Mutating a minibinder against bacterial adenylylsulfate kinase

Target, adenylylsulfate kinase: MKIILIMGLPGSGKTTLANEIAPLLNAKRLNADEVRKEANDWDFSKEGRTRQASRMADFAKKLKDDGNYVVADFVCPTPEARNLFPADYIVWVNTIKEGRFDDTNKMFVKPEKFDCQVTTQDAKHWAPIIIKEIK

Starting minibinder, 77 residues: GRSLEEVIDELERRYERIFERARARGVRGKASEQRFTNEAVRITEELKRRYPEFAEEISDYKGDFMFHFQRKLRRLQ

Computed backbone of the complex, before any changes:
């Protein structure tokens, strides 16, 4: 069983891709907004996103230990956040150069480590490719 | 039906309207910031219910809108 991280800028198509991948693995979908709601933590600063990565890590480890594939999609914008999340497979959704607002664009650091770089917003094309590498 | 782009533009306008109310009323301290942040969460959830076909994309964009919004709120203090 593996933990799959689907990361990238807001608006890049992460969620659509996660929705195509998760059913094909019969994976547990780790919902970032539900995790924030449970924690009552809607801080989207660098520090808030680092705390979010830690919470996502705790849930993902538990689901994997219970015998599940796990698919998590969230921005995960910094090396610090990525180091906290125990991904077995990293998808970088690199389909846009920038999001709508400079604030998030300035925070986002391109990943040095990834297993697949998705370059077009075509989830039906990319999902089978990614599944073949994971299984 | 409406396109994803049209729905996301509406989300942006909704966030802008909350900010204008915050500017008019003032923001004082963390509790005040939290109240306006909660308004933004609520209107985002409303849009997700209205456009369930885009609900997860709306959630994806929320992070960008929320971070921008929260920075603007903090500058009001």
């Amino acid at each position: 069983m593996k933990i799959i991280l689907i990361m990238g800028l807001p608006g890049s198509g992460k969620t659509t891709l996660a929705n195509e991948i998760a059913p094909l693995l019969n994976a547990k979908r780790l919902n970032a907004d539900e995790v924030r709601k449970e924690a009552n933590d809607w801080d989207f600063s660098k520090e808030g996103r680092t705390r979010q990565a830690s919470r996502m890590a705790d849930f993902a480890k538990k689901l994997k230990d219970d015998g599940n594939y796990v698919v998590a999609d969230f921005v995960c914008p910094t090396p610090e956040a990525r180091n906290l999340f125990p991904a077995d497979y990293i998808v970088w959704v690199n389909t846009i150069k920038e999001g709508r607002f400079d604030d998030t664009n300035k925070m986002f650091v391109k990943p040095e480590k990834f297993d697949c770089q998705v370059t077009t917003q075509d989830a039906k094309h990319w999902a089978p490719i990614i599944i073949k590498e994971i299984k | 039906g409406r396109s994803l782009e049209e729905v996301i533009d509406e989300l942006e306008r909704r966030y802008e309207r909350i900010f204008e109310r915050a500017r008019a009323r003032g923001v004082r301290g963390k509790a005040s910031e939290q109240r306006f942040t909660n308004e933004a969460v609520r209107i985002t959830e409303e849009l997700k219910r209205r456009y369930p076909e885009f609900a997860e994309e709306i959630s994806d964009y929320k992070g960008d809108f929320m971070f921008h919004f929260q920075r603007k709120l903090r500058r009001l203090q």

The site comprised the target's glycine-rich loop and adjoining helix (P10 to N19), its stretch from N31 to R49, and its segment from R100 to M107. The binder's third helix made most of the contacts, with the first helix reaching target R100 and F101, and the second reaching target D33 and W42.

All structures and binding outcomes here were computed rather than measured. Each design was made from, and compared with, the best one so far, called the baseline. Residues belong to the binder unless marked as the target's.

1. Mutating D to Y at position 64, F to Y at position 67 and R to A at position 74, all in the third helix, gave a far poorer predicted binder. D64 had hydrogen-bonded to target T104, F67 had rested against target F44 and M107, and R74 had paired with target D43. The mutant could not be placed reliably, so its contacts were unknown, and no single mutation could be blamed.

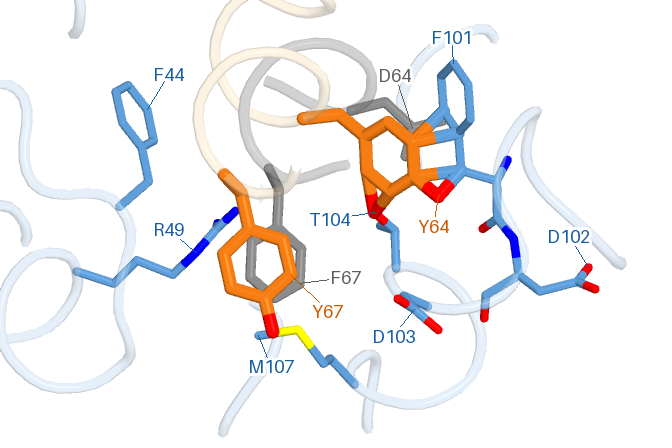
Positions 64 (D to Y) and 67 (F to Y), with old side chains gray, new ones orange, and target residues including F44, F101 and T104 blue. Here and below, any dashes link polar atoms that lie close in one sampled model; the discussion ignores those that don't recur across predictions.

2. With F to K at position 65, the design ranked lower. The phenylalanine had lain against target R100 and F101, whereas lysine kept only F101. I8 and D9 also lost target R100, suggesting that a positive charge suited this arginine's surroundings less well than a ring.

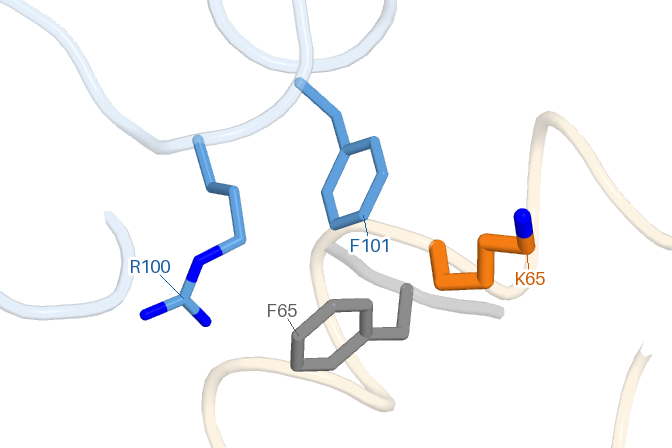
F to K at position 65, with target R100 and F101.

3. Combining I to Q at position 8, S to D at position 59 and D to Y at position 64 was far inferior by the score. No dependable model of the complex emerged. I8 had touched target R100, and S59 had hydrogen-bonded to target D33, which an aspartate might repel. Y64 was shared with design 1, but neither design isolated it.

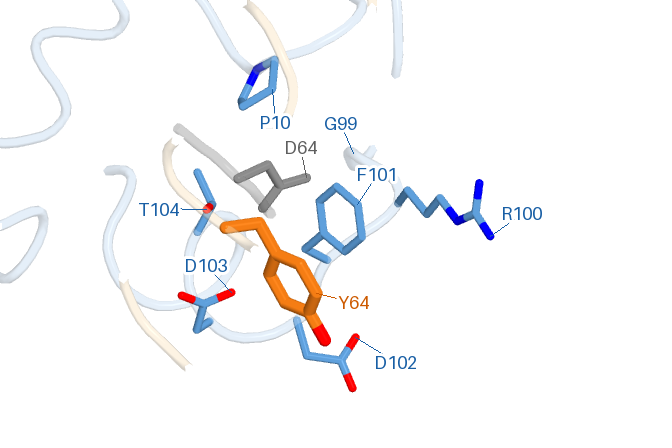
D to Y at position 64, with target P10, R100, F101 and T104.

4. The design carrying D to N at position 60, Y to F at position 61 and G to R at position 63 was predicted to bind more weakly. N60 still touched target G11 but lacked the aspartate's hydrogen bond to it and salt bridge to target K14. F61 exchanged target G11 for F101. R63 paired with target D33, replacing the glycine's backbone hydrogen bond to target R49. The lost charge at position 60 was one plausible cause.

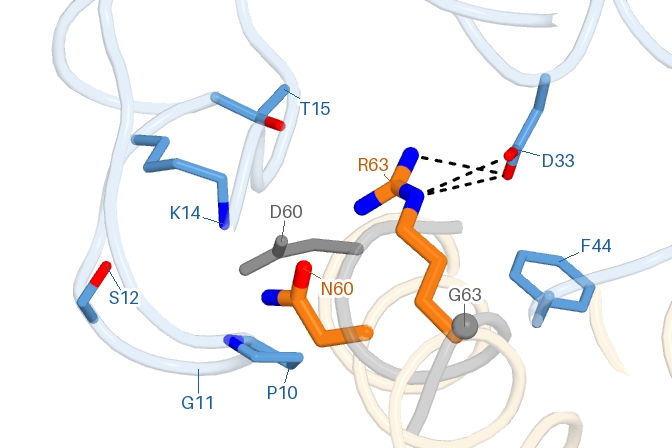
D to N at position 60 and G to R at position 63, with target G11, K14 and D33.

5. Changing Y to A at position 61 left the ranking about the same, and the baseline was retained. The tyrosine's contacts with target G11 and R100 disappeared without replacement, so the ring apparently offered little net benefit.

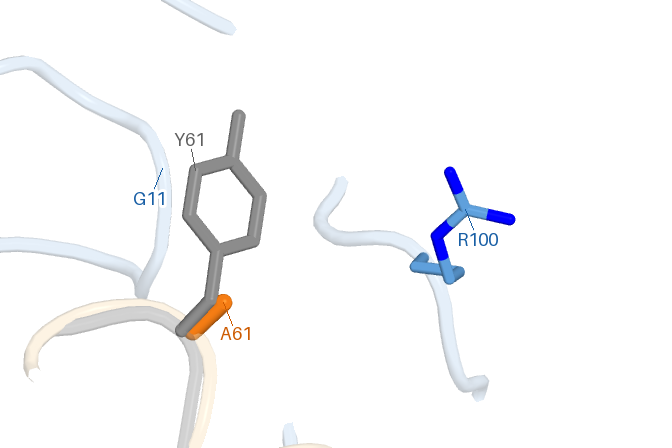
Y to A at position 61, with target G11 and R100.

6. A weaker binder was expected from D to Q at position 60, K to L at position 62 and G to S at position 63. Q60 lost target G11 and K14, only grazing target D73 and F74. L62 stayed against target W42 but could not reproduce the lysine's salt bridge to target D33. S63 brushed target D33 and F44, without the earlier bond to target R49. Any of these polar losses could have mattered.

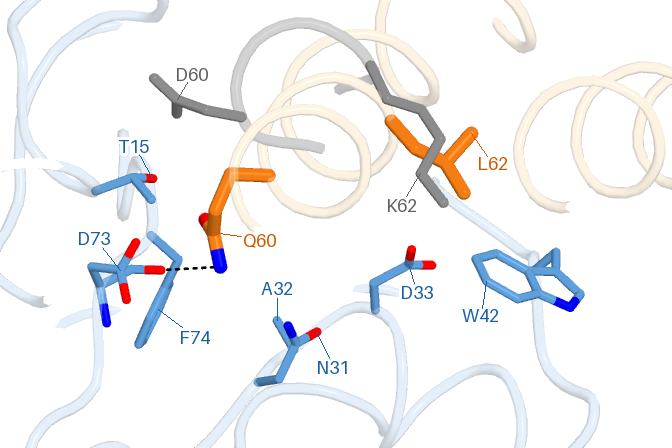
D to Q at position 60 and K to L at position 62, with target D33, W42, D73 and F74.

7. After E to K at position 5, predicted binding was essentially unchanged, and the mutation was not kept. This first-helix glutamate had only skimmed target R100, and lysine found no lasting partner, consistent with a peripheral position.

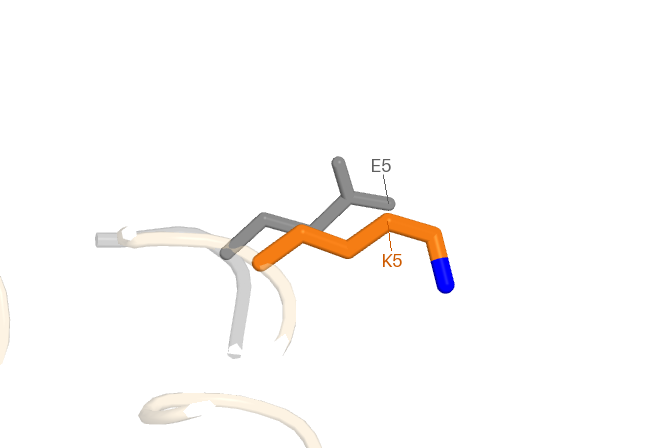
E to K at position 5, with no target residue near enough to draw.

8. Mutating D to L at position 60 made a poorer predicted binder. Leucine lay against target K14 but formed neither the salt bridge to it nor the hydrogen bond to the target's G11 backbone. Although D64 gained a salt bridge to target R49, hydrophobic contact seemed a poor substitute for a carboxylate at this loop.

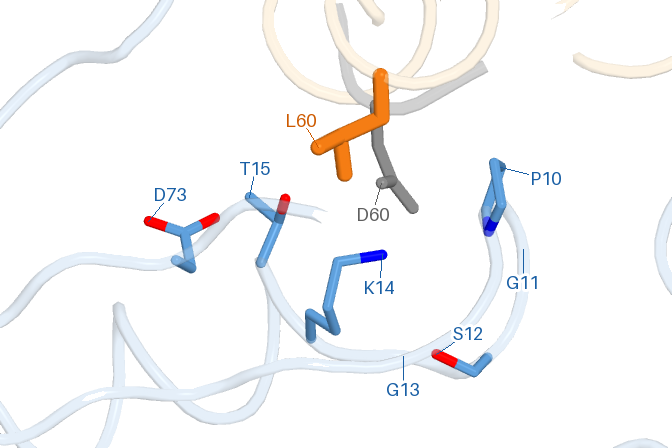
D to L at position 60, with target P10 through T15 and D73.

9. The design with D to R at position 64 was inferior by the score. Arginine kept target F101 and T104 and paired with target D103, but gave up target P10 and the R100 backbone. Nearby F67 lost target T104 and M107, so the longer side chain may have disturbed packing worth more than its new salt bridge.

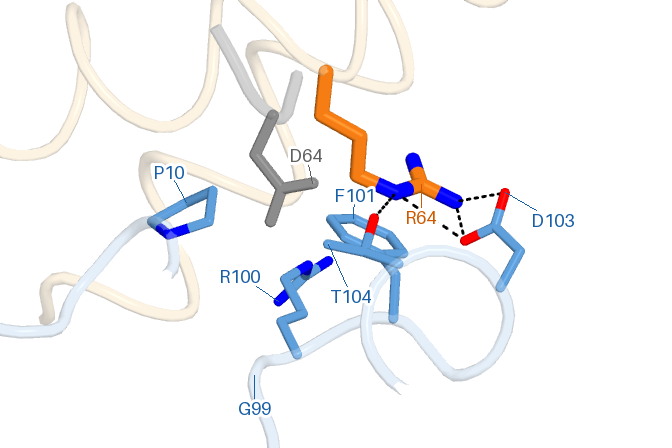
D to R at position 64, with target P10, F101, D103 and T104.

10. Together, I to Y at position 8, V to I at position 41 and D to F at position 64 ranked lower. Y8 and I41 preserved their predecessors' contacts with target R100 and W42, respectively. F64 met target P10, V75 and T104 but lacked the aspartate's hydrogen bonds, a likely though unisolated cost.

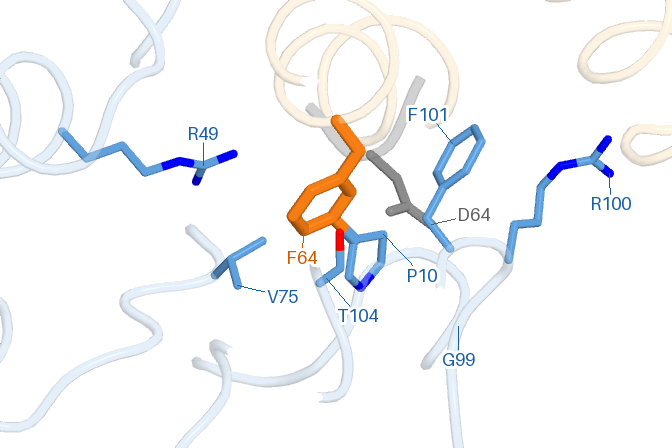
D to F at position 64, with target P10, V75 and T104.

11. With F to E at position 67, the design was predicted to bind far more tightly and became the baseline. Glutamate retained the ring's contacts with target F44, T104 and M107 and added a salt bridge to target R49. D64 also paired with that arginine, while releasing target F101 and the R100 backbone. A spot that had looked suited to an aromatic residue apparently preferred an acid that could balance the arginine's charge.

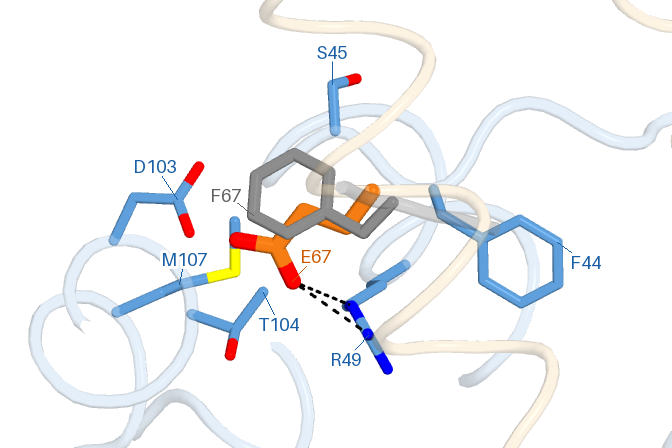
F to E at position 67, with target F44, R49, T104 and M107.

12. On this baseline, D to Y at position 64 was expected to give a weaker binder. Tyrosine made extensive contacts, including hydrogen bonds to target N105 and the target's R100 and F101 backbone. However, it lost the salt bridge to target R49 and the hydrogen bond to target T104. A small, well-placed acid seemed to matter more than broad contact.

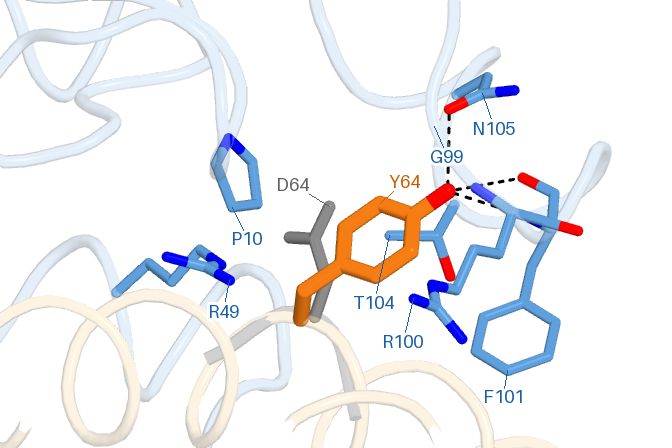
D to Y at position 64, with target R49, R100, F101, T104 and N105.

13. Mutating D to A at position 64, E to F at position 67 and Q to Y at position 70 yielded a lower-ranking design. A64 scarcely reached the target, F67 leaned on target R49 without pairing with its charge, and Y70 traded backbone hydrogen bonds for packing against target F44 and S45. Removing both acids near that arginine probably contributed.

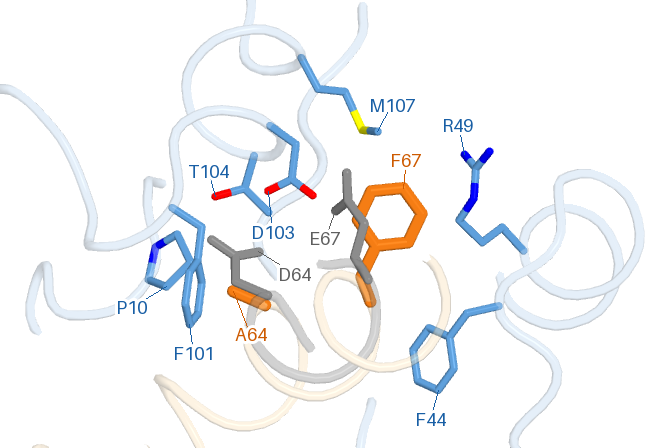
D to A at position 64 and E to F at position 67, with target P10, F44, R49 and T104.

14. Far weaker binding was predicted for D to F at position 60. The ring sat against target K14 and D73, without the aspartate's salt bridge or its bond to the target's G11 backbone. E56 and D64 lost hydrogen bonds too, suggesting that bulk here unsettled neighboring turns of the helix.

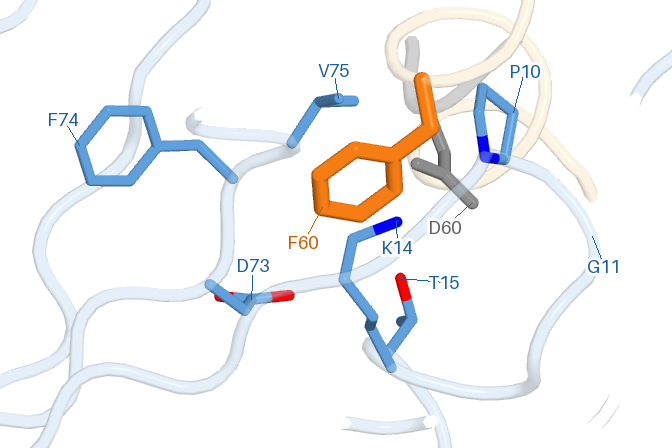
D to F at position 60, with target G11, K14 and D73.

15. Changing Y to E at position 61 produced a better predicted binder and was carried forward. Tyrosine had rested on target P10 and G11, while glutamate only brushed these and target R100. The contacts did not explain the gain. Since alanine had been neutral on the earlier baseline, attraction to the arginine seemed likelier than simple removal of the ring.

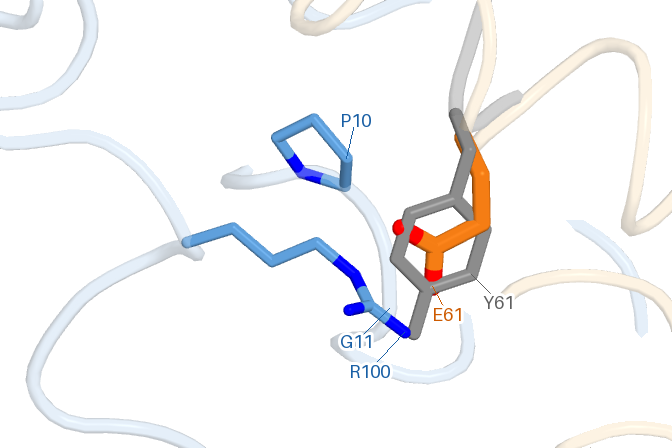
Y to E at position 61, with target P10, G11 and R100.

16. The combination of E to Q at position 20, S to Q at position 59 and K to Y at position 62 was superior by the score and became the baseline. Position 20 had no stable target contact before or after. Q59 replaced serine's bond to target D33 with hydrogen bonds to target N31 and E34, and also touched target T15. Y62 lay against target D33 and W42, giving up lysine's salt bridge. Longer polar reach and aromatic packing may both have helped, but their effects were not separated.

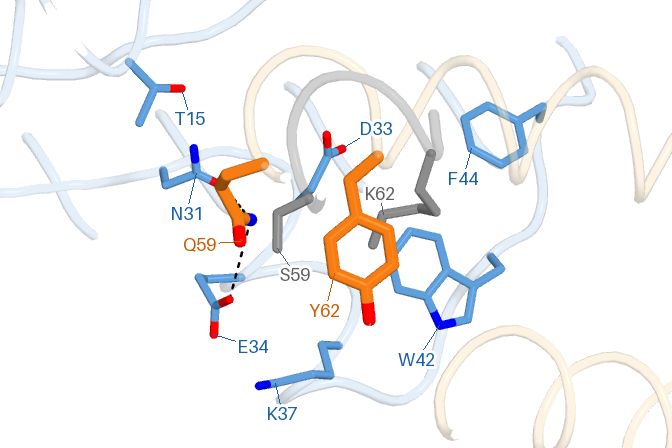
S to Q at position 59 and K to Y at position 62, with target N31, D33, E34 and W42.

17. With E to D at position 45, Q to F at position 59 and E to Q at position 67, the design ranked far lower. D45 kept a salt bridge to target K37. F59 had the same neighbors as glutamine but no hydrogen bonds to them, and Q67 bonded to target T104 but lost the salt bridge to target R49. That loss fitted the lesson of design 11, though all three mutations could have contributed.

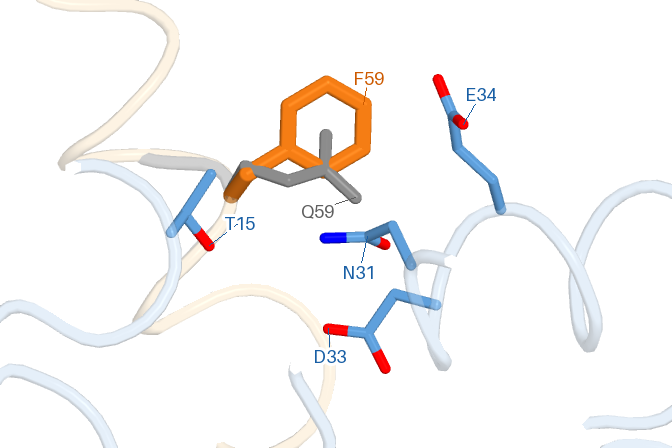
Q to F at position 59, with target T15, N31, D33 and E34.

Design 16 was the best overall, a far better predicted binder than the start, with a confidently modelled interface. It carried Q20, Q59, E61, Y62 and E67.

Final sequence: GRSLEEVIDELERRYERIFQRARARGVRGKASEQRFTNEAVRITEELKRRYPEFAEEIQDEYGDFMEHFQRKLRRLQ

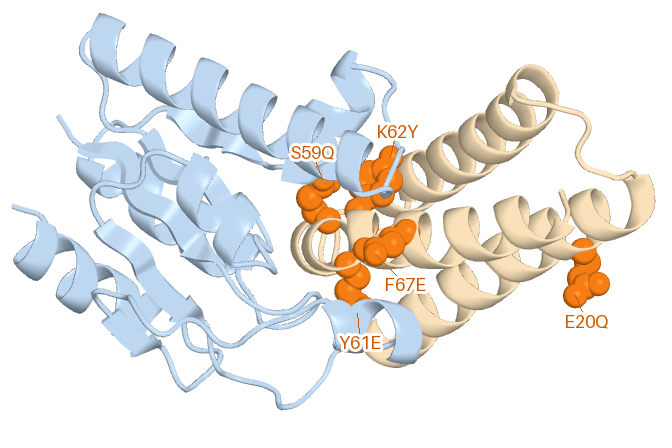
The final complex, with the target pale blue, the binder pale orange and side chains that differ from the start as orange spheres.

The predictions favored an acidic face on the third helix. Position 60 did best as aspartate, which in the final model bonded to the target's backbone from G11 to K14 and paired with that lysine, much as phosphate binds such loops. Position 64 also favored aspartate, beside target P10 and T104, and glutamate at position 67, facing target R49, gave the clearest single gain. Glutamate was preferred at position 61 too, where it ultimately paired with target R100.

Around these acids, the models favored phenylalanine at position 65 against target R100 and F101. Glutamine at position 59 and tyrosine at position 62 were supported only as part of a combination. The changes to avoid, by these predictions, were neutral replacements at position 60, aromatic or positive side chains at position 64, lysine at position 65 and loss of the charge at position 67.